Researcher: The target is a DUF2493 domain-containing protein from Actinomycetes.

Target sequence: MRVLITGSRHWTDRATIRDAITAATRAVPASEVTIVHGDCPYGGADLIAADVATELGMRVEAHPADWKRLGKAAGPHRNQLMVDRGADVCLAFPEQGSRGTWDCVRRARTAGIPVTVN

Starting minibinder: RLPEPPAPFAHLQPGRDPDEFADLLRFSLRYLAMLRGGDPQVSADSSQGKRVLMFLEYAERLARAAQ

Predicted starting complex, target first:
């Protein structure tokens, strides 16, 4: 089972992320879950989700953006690559001004990936 | 002359993205305040906490070099 994480780089609420992951994966053994995230350099929801995944015995797949090569286009490009690799569900953790989160949500929905917004 | 950003922040160049730097600094100081206040949702040993503390060290070195 592949769970796509997108969210604010300012997110600190670990409990919300843990609860959302647990709820989405309750029917699947943790060793069969892959948490897919954008490896935001500033942390936020991506790194919290990665830590939660490791703590729960889940697999982690990181997709860092190529900011040096692509500049402002790096985020959207990385979001599309994650969506193209596929996911069974997307968990979104937006905050005010989280345009990158909503970009990923839009791409996931266009690809037919169900999205849970927290 | 100016200290290099650490690897996770290698895309940050002083003076090139001042709004981005200021935003990260505001968040990092808020995170530090949560750590010092004992907020159970944050930890210096978490992946996010390590990134925040790494950024704060870089920001301090940068400020010293500018004096």
């Amino acid at each position: 089972m592949r769970v796509l994480i997108t969210g604010s780089r300012h997110w600190t609420d670990r409990a919300t992320i843990r609860d959302a992951i647990t709820a989405a994966t309750r029917a699947v053994p943790a060793s069969e879950v892959t948490i897919v995230h954008g490896d935001c350099p500033y942390g936020g929801a991506d790194l919290i989700a990665a830590d939660v995944a490791t703590e729960l015995g889940m697999r982690v797949e990181a997709h860092p953006a190529d900011w040096k090569r692509l500049g402002k286009a790096a985020g959207p490009h990385r979001n599309q690559l994650m969506v193209d690799r596929g996911a069974d569900v997307c968990l979104a953790f937006p905050e005010q001004g989280s345009r990158g989160t909503w970009d990923c949500v839009r791409r996931a929905r266009t690809a037919g990936i169900p999205v849970t917004v927290n | 002359r100016l200290p290099e950003p650490p690897a996770p922040f290698a895309h940050l160049q002083p003076g090139r993205d001042p709004d981005e730097f200021a935003d990260l600094l505001r968040f990092s100081l808020r995170y530090l305040a949560m750590l010092r206040g004992g907020d159970p949702q944050v930890s210096a040993d978490s992946s996010q906490g390590k990134r925040v503390l790494m950024f704060l060290e870089y920001a301090e070195r940068l400020a010293r070099a500018a004096q």

Modeller: All structures and binding effects here are computed, and only experiments could confirm them.

Researcher: The first step is Y31Q, in the binder's first helix, where the tyrosine rests against target T12. What happens?

Modeller: It is predicted to diminish binding, so the starting design remains the current lead. Glutamine hardly reaches T12, and binder M34 loses its contact there too. In this setting, the ring probably helps cover the threonine.

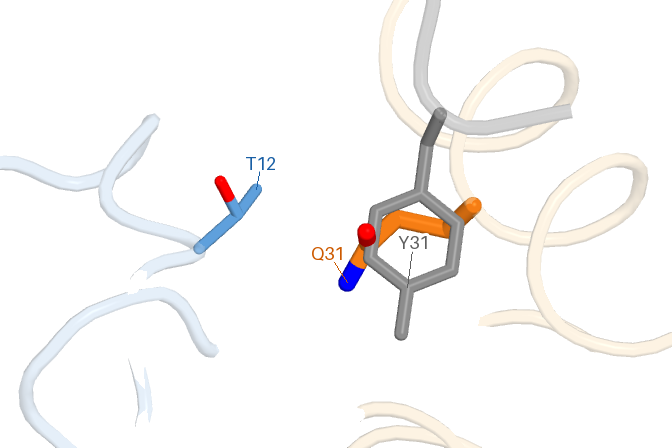
Y31Q beside target T12, with the old side chain gray, the new one orange and target residues blue. Each close-up shows one of several predicted models, with close polar atoms joined by dashes; only those that persist from model to model count as bonds in the text.

Researcher: Next come E20D, S47Q and R51Y. E20 pairs with target R9 and touches Y42, while S47 meets target L47 and D51. R51 forms a salt bridge with target D39 and hydrogen bonds to the C40 and P41 backbone.

Modeller: The variant scores far below the current lead, with no reliable binding pose. Shortening the acid and removing the arginine could each break a charge pair, but their effects can't be separated.

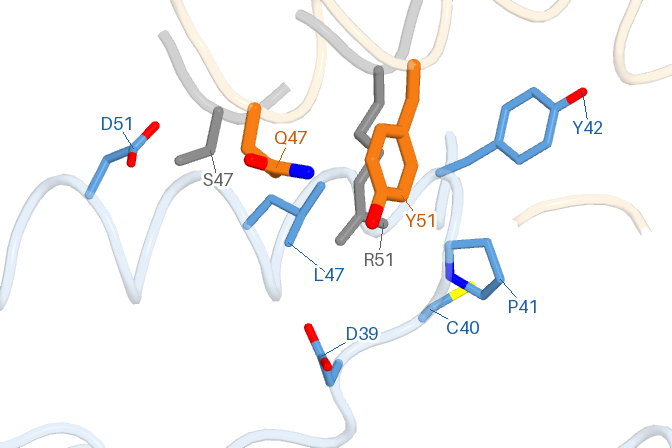
R51Y and S47Q with target D39, C40, P41, Y42, L47 and D51.

Researcher: What about Q41W alone? This loop glutamine hydrogen bonds to target D13 and the backbone of R14 and A15.

Modeller: It is predicted to diminish binding sharply, and the binder can't be placed with confidence. A bulky indole probably cannot reproduce the amide's hydrogen bonding.

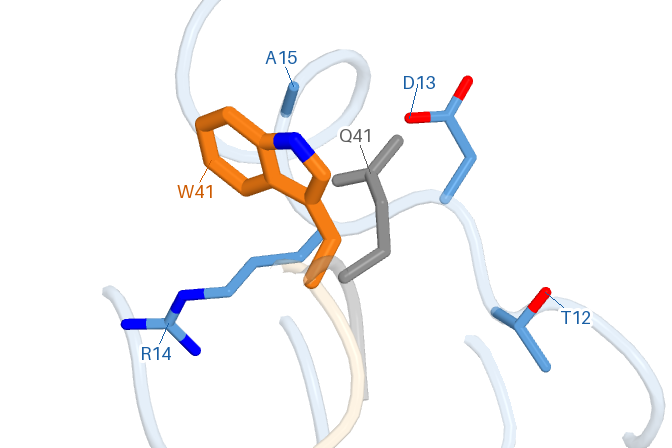
Q41W laid onto the earlier design's pose, near target T12, D13, R14 and A15.

Researcher: Now A10E, F27Y and S47R. A10 grazes target K68, F27 lies against target H10 and T12, and S47, in the second helix, contacts target L47 and D51.

Modeller: Together they are predicted to boost binding, and all carry forward into a new lead. Y27 keeps the ring contacts and adds a hydrogen bond to the target's W11 backbone. R47 forms a salt bridge with target D51 and hydrogen bonds to T54 and the A50 backbone. E10 has no lasting contact, so the other two are likelier contributors, though neither is isolated.

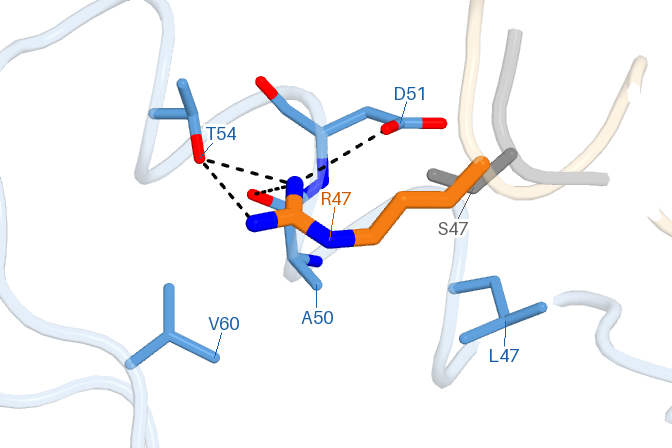
S47R among target L47, A50, D51, T54 and V60.

Researcher: And D23T, L24V and Q41R? D23 engages target R9 and H10, L24 leans on target Y42, and Q41 bonds to target D13 and A15.

Modeller: This falls far below the current lead and yields no trustworthy pose. Threonine cannot supply the charge that pairs with R9, which is one possible cause.

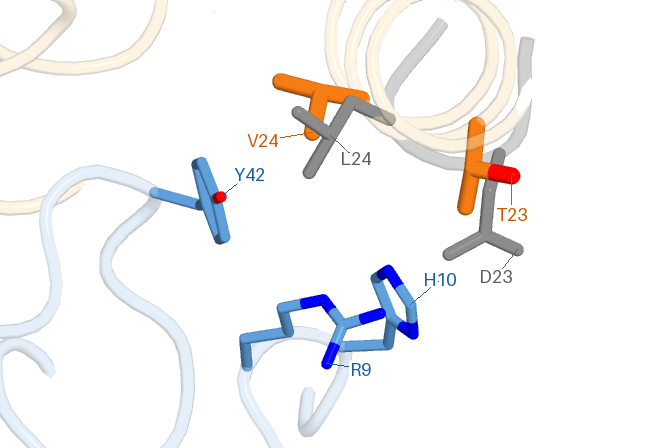
D23T and L24V with target R9, H10 and Y42.

Researcher: Take L24I, R47E and R51K. L24 touches target Y42, R47 pairs with target D51, and R51 bonds to the target's C40 and P41 backbone.

Modeller: The set scores below the current lead. I24 still meets Y42, but E47 puts negative charge beside D51, and K51 loses the C40 bond. Repulsion and lysine's more limited hydrogen bonding plausibly both matter.

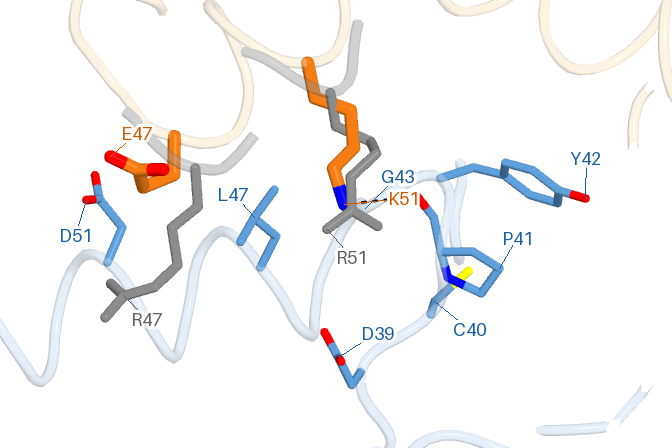
R47E and R51K near target D39, C40, P41, Y42, L47 and D51.

Researcher: How about L24F, Y27D and R47Q? The old residues contact target Y42, the H10 to T12 stretch, and the patch around D51, respectively.

Modeller: Binding is predicted to diminish. F24 stays on Y42, but D27 reaches only H10, and Q47 gives up the salt bridge and the T54 bond. Losing both the ring and the charge is the likely cost.

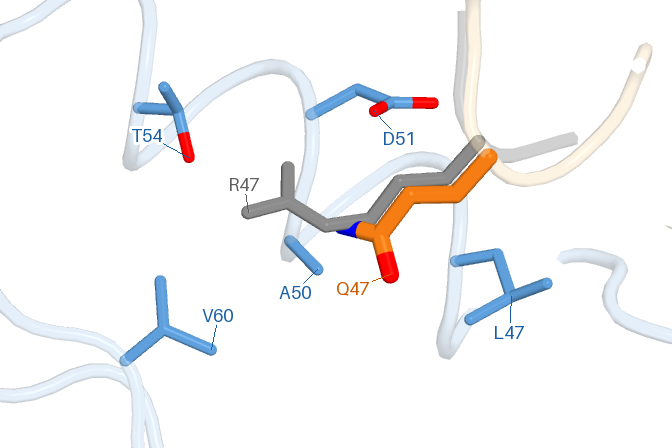
R47Q beside target L47, A50, D51, T54 and V60.

Researcher: Next are P8A, R47Y and Q48R. P8 sits against target P41, R47 pairs with target D51, and Q48 lies along target G43, L47 and I48, bonding to the G44 backbone.

Modeller: They score far below the current lead, without a dependable pose. Arginine may crowd the target's glycine loop, though the lost salt bridge or proline could matter as much.

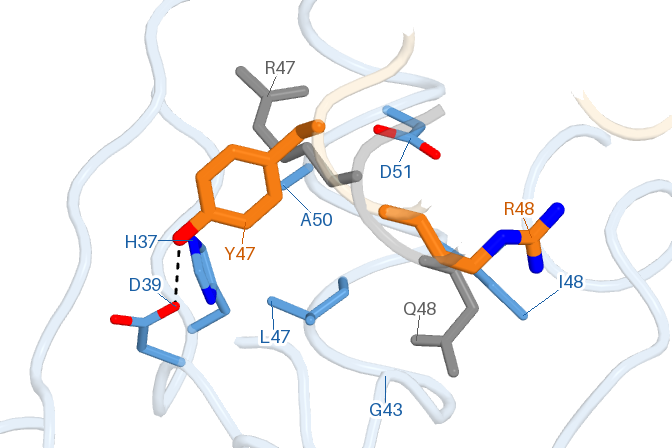
R47Y and Q48R with target D39, G43, L47, I48, A50 and D51.

Researcher: What of P8D, L12I and R51Q? P8 touches target P41, L12 touches target Y42, and R51 bonds to the target's C40 and P41 backbone.

Modeller: A large drop in binding is predicted, and no convincing pose emerges. All three sit around one target loop, so its support may weaken from several sides.

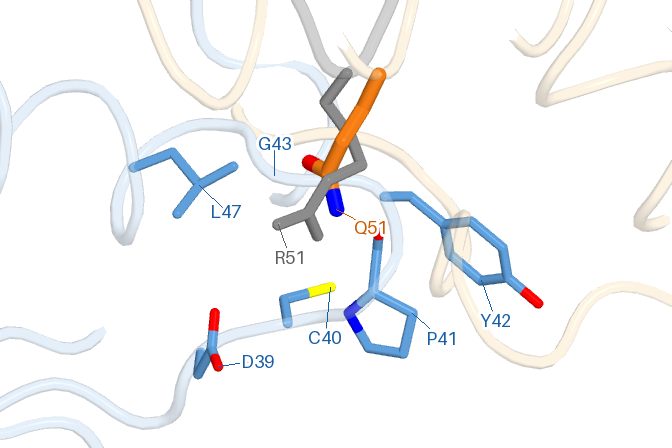
R51Q laid onto the earlier design's pose, near target D39, C40, P41, Y42 and L47.

Researcher: Consider D23G, L24Y and R47E. D23 pairs with target R9 and bonds to H10, L24 meets target Y42, and R47 pairs with target D51.

Modeller: That combination scores far below the current lead. Y24 gains a hydrogen bond to the Y42 backbone, but G23 scarcely contacts H10, and E47 keeps only its own backbone's bond to D51. The lost salt bridges probably outweigh the gain, and glycine may loosen the helix.

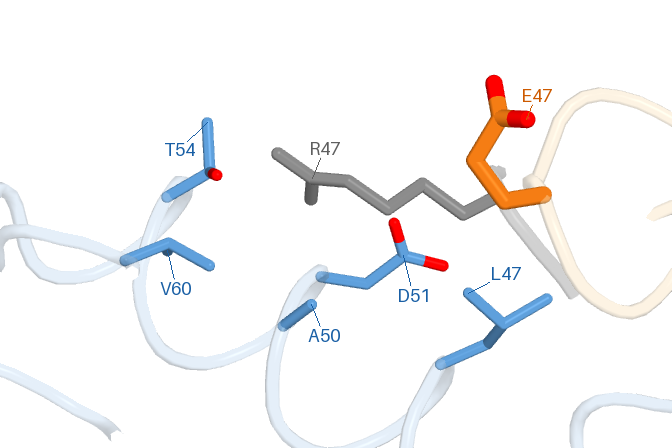
R47E with target L47, A50, D51, T54 and V60.

Researcher: And S46N by itself? This loop serine only brushes target D51.

Modeller: It scores about level with the current lead and isn't kept. Asparagine settles against D51, but that extra contact apparently adds little.

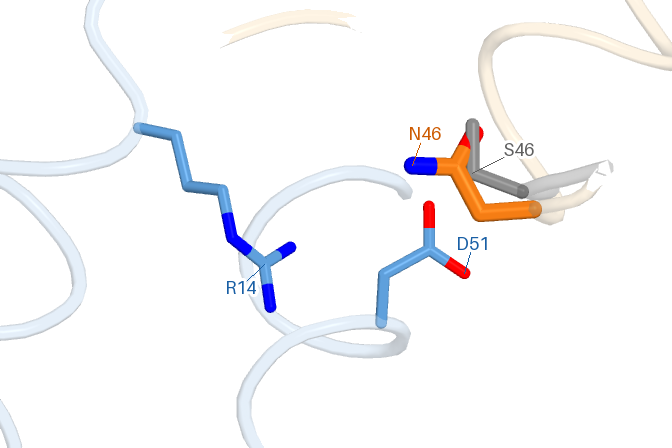
S46N near target R14 and D51.

Researcher: Now P8H, F9M and Y27N. P8 rests on target P41, F9 on target Y42, and Y27 spans target H10 to T12.

Modeller: These are predicted to diminish binding greatly. H8 nearly leaves P41, M9 shifts onto it, and N27 keeps only a hydrogen bond to H10. Binder D23 also loses its bonds to target R9 and H10, suggesting that the rings help seat the first helix.

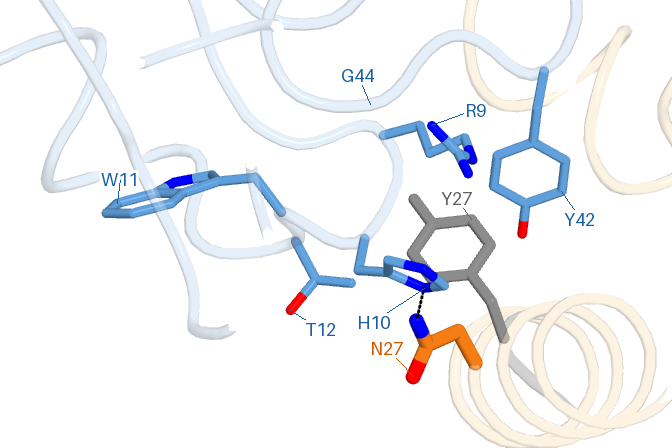
Y27N with target R9, H10, W11, T12, Y42 and G44.

Researcher: What about H11P, Y27F and Q41N? H11 touches target P41 and W67 and bonds to Y42. Y27 bonds to the target's W11 backbone, and Q41 to target D13 and A15.

Modeller: The result scores below the current lead. P11 has no stable contact, F27 keeps its packing without the hydrogen bond, and the shorter N41 bonds to the target's R14 backbone instead. Any of these lost polar contacts could contribute.

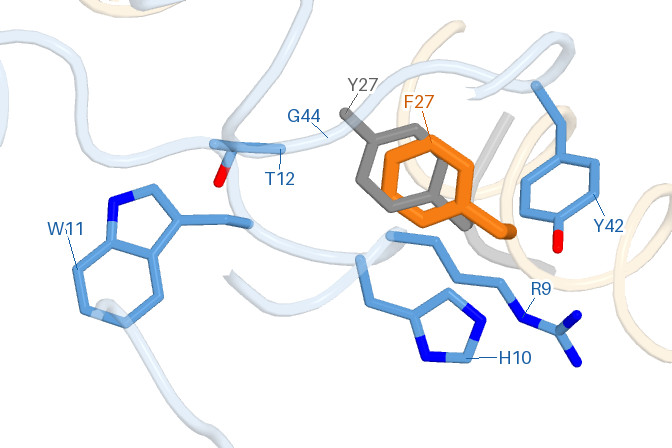
Y27F beside target R9, H10, W11, T12, Y42 and G44.

Researcher: Then E20D, L24A and Q41L? E20 engages target R9 and Y42, L24 lies on Y42, and Q41 bonds to target D13 and A15.

Modeller: They land far below the current lead, with the pose uncertain. Leucine's side chain cannot hydrogen bond, and the shorter residues may fall short of their partners.

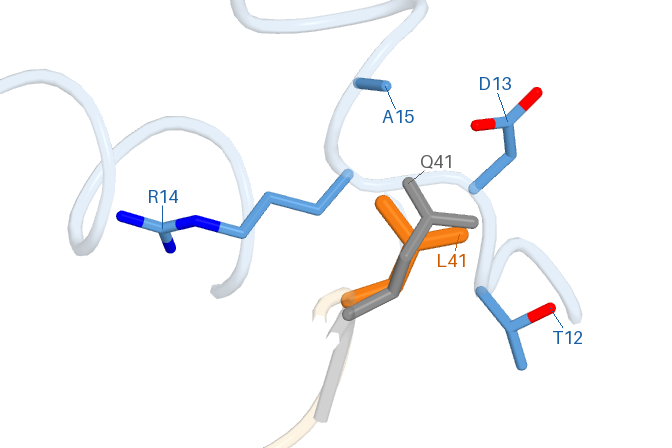
Q41L laid onto the earlier design's pose, near target T12, D13, R14 and A15.

Researcher: Next are G15E, L24I and Y31Q. G15 has no regular partner, L24 contacts target Y42, and Y31 now only skims target T12.

Modeller: This step is predicted to boost binding, and all three join the current lead. Their own contacts hardly change, so they don't explain the gain. Elsewhere, binder Y27 adds a bond to the target's G44 backbone and binder F9 reaches target P41, while some other contacts fade. Y31Q hurt on its own earlier, but the tyrosine had since largely left T12, perhaps making it dispensable.

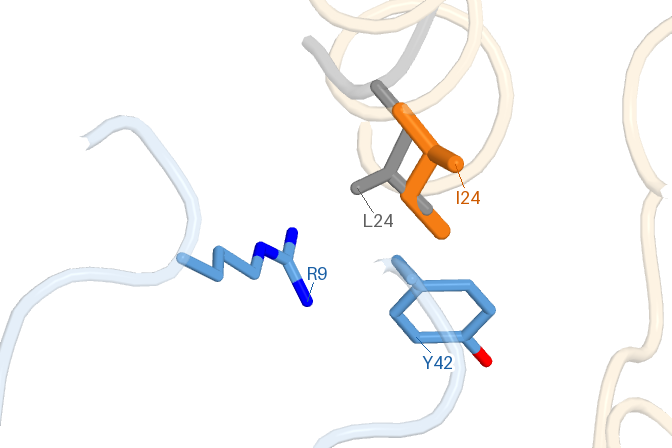
L24I with target R9 and Y42.

Researcher: How do H11P, L12F and Q41N fare? H11 contacts target P41, Y42 and W67, L12 touches Y42, and Q41 now bonds to the target's R14 and A15 backbone.

Modeller: Far below the current lead, with no credible pose. H11P and Q41N still allowed one earlier, so L12F may add crowding, although the background differs too.

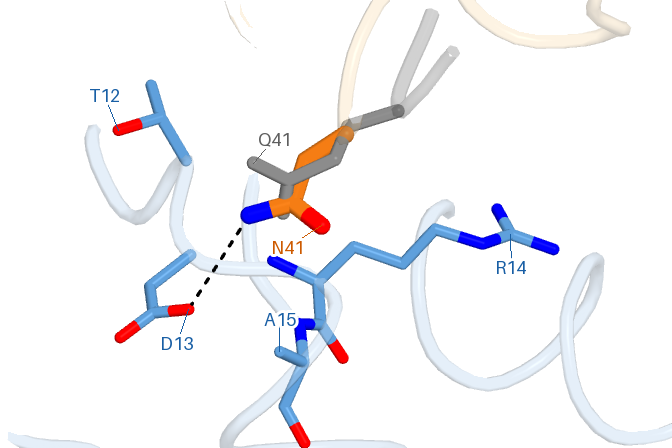
Q41N near target T12, D13, R14 and A15.

Researcher: And Y27F, Q31L and Q48H? Y27 covers target H10 to T12 and bonds to the W11 and G44 backbone. Q31 grazes target T12, while Q48 meets target G43, G44, I48 and D51.

Modeller: Binding is predicted to diminish substantially. H48 preserves the glutamine's contacts and L31 stays marginal, but F27 touches only H10. That points toward the missing hydroxyl, without isolating it.

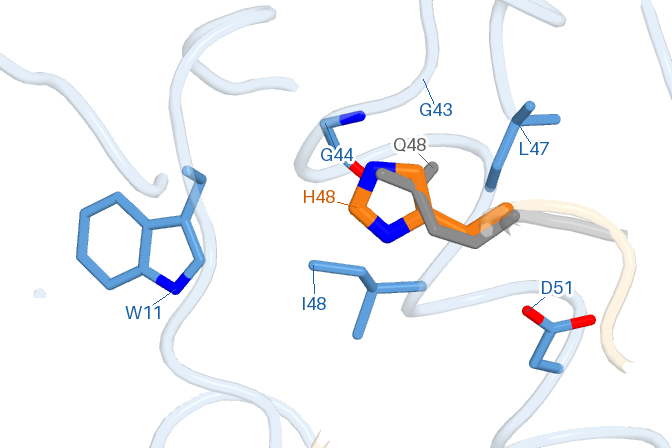
Q48H among target W11, G43, G44, L47, I48 and D51.

Researcher: What does L62Y do? This second-helix leucine makes no sustained contact with the target.

Modeller: It scores above the current lead and is kept. Tyrosine makes none either, though binder H11 now packs against target Y42 and binder S46 bonds to target D51. Any effect is presumably indirect, and the contacts don't reveal how.

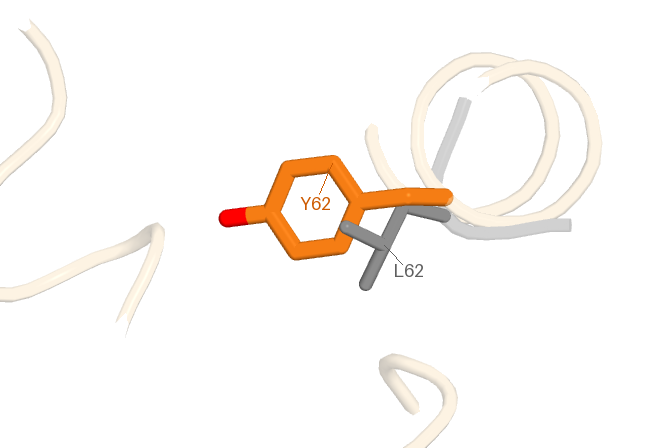
L62Y, with no target residue close enough to be drawn.

Researcher: Which design is best overall?

Modeller: The one combining A10E, G15E, L24I, F27Y, Y31Q, S47R and L62Y. It scores far above the start, with a confidently predicted interface.

Final sequence: RLPEPPAPFEHLQPERDPDEFADILRYSLRQLAMLRGGDPQVSADSRQGKRVLMFLEYAERYARAAQ

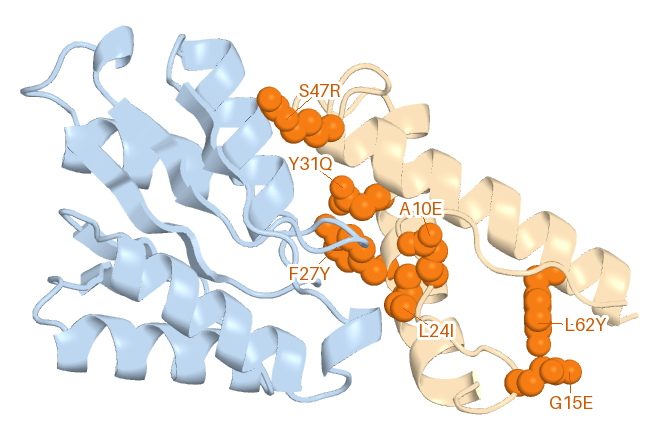
The final complex, with the target pale blue, the binder pale orange and side chains that differ from the start as orange spheres.

Researcher: So what does this target want from a binder?

Modeller: The predictions favor surrounding target P41 and Y42 with binder P8, F9, H11 and an aliphatic residue such as I24. They favor acids at binder positions 20 and 23 facing target R9, and arginines at 47 and 51 facing target D51 and D39. The target's exposed backbone suits hydrogen-bonding side chains: tyrosine at 27 for W11 and G44, glutamine at 41 for R14 and A15, and glutamine at 48 for G44.

They disfavor tryptophan at 41 and, less certainly because those replacements came in groups, an acid at 47, proline at 11, losing the charge at 23 or 51, and removing the ring or hydroxyl at 27.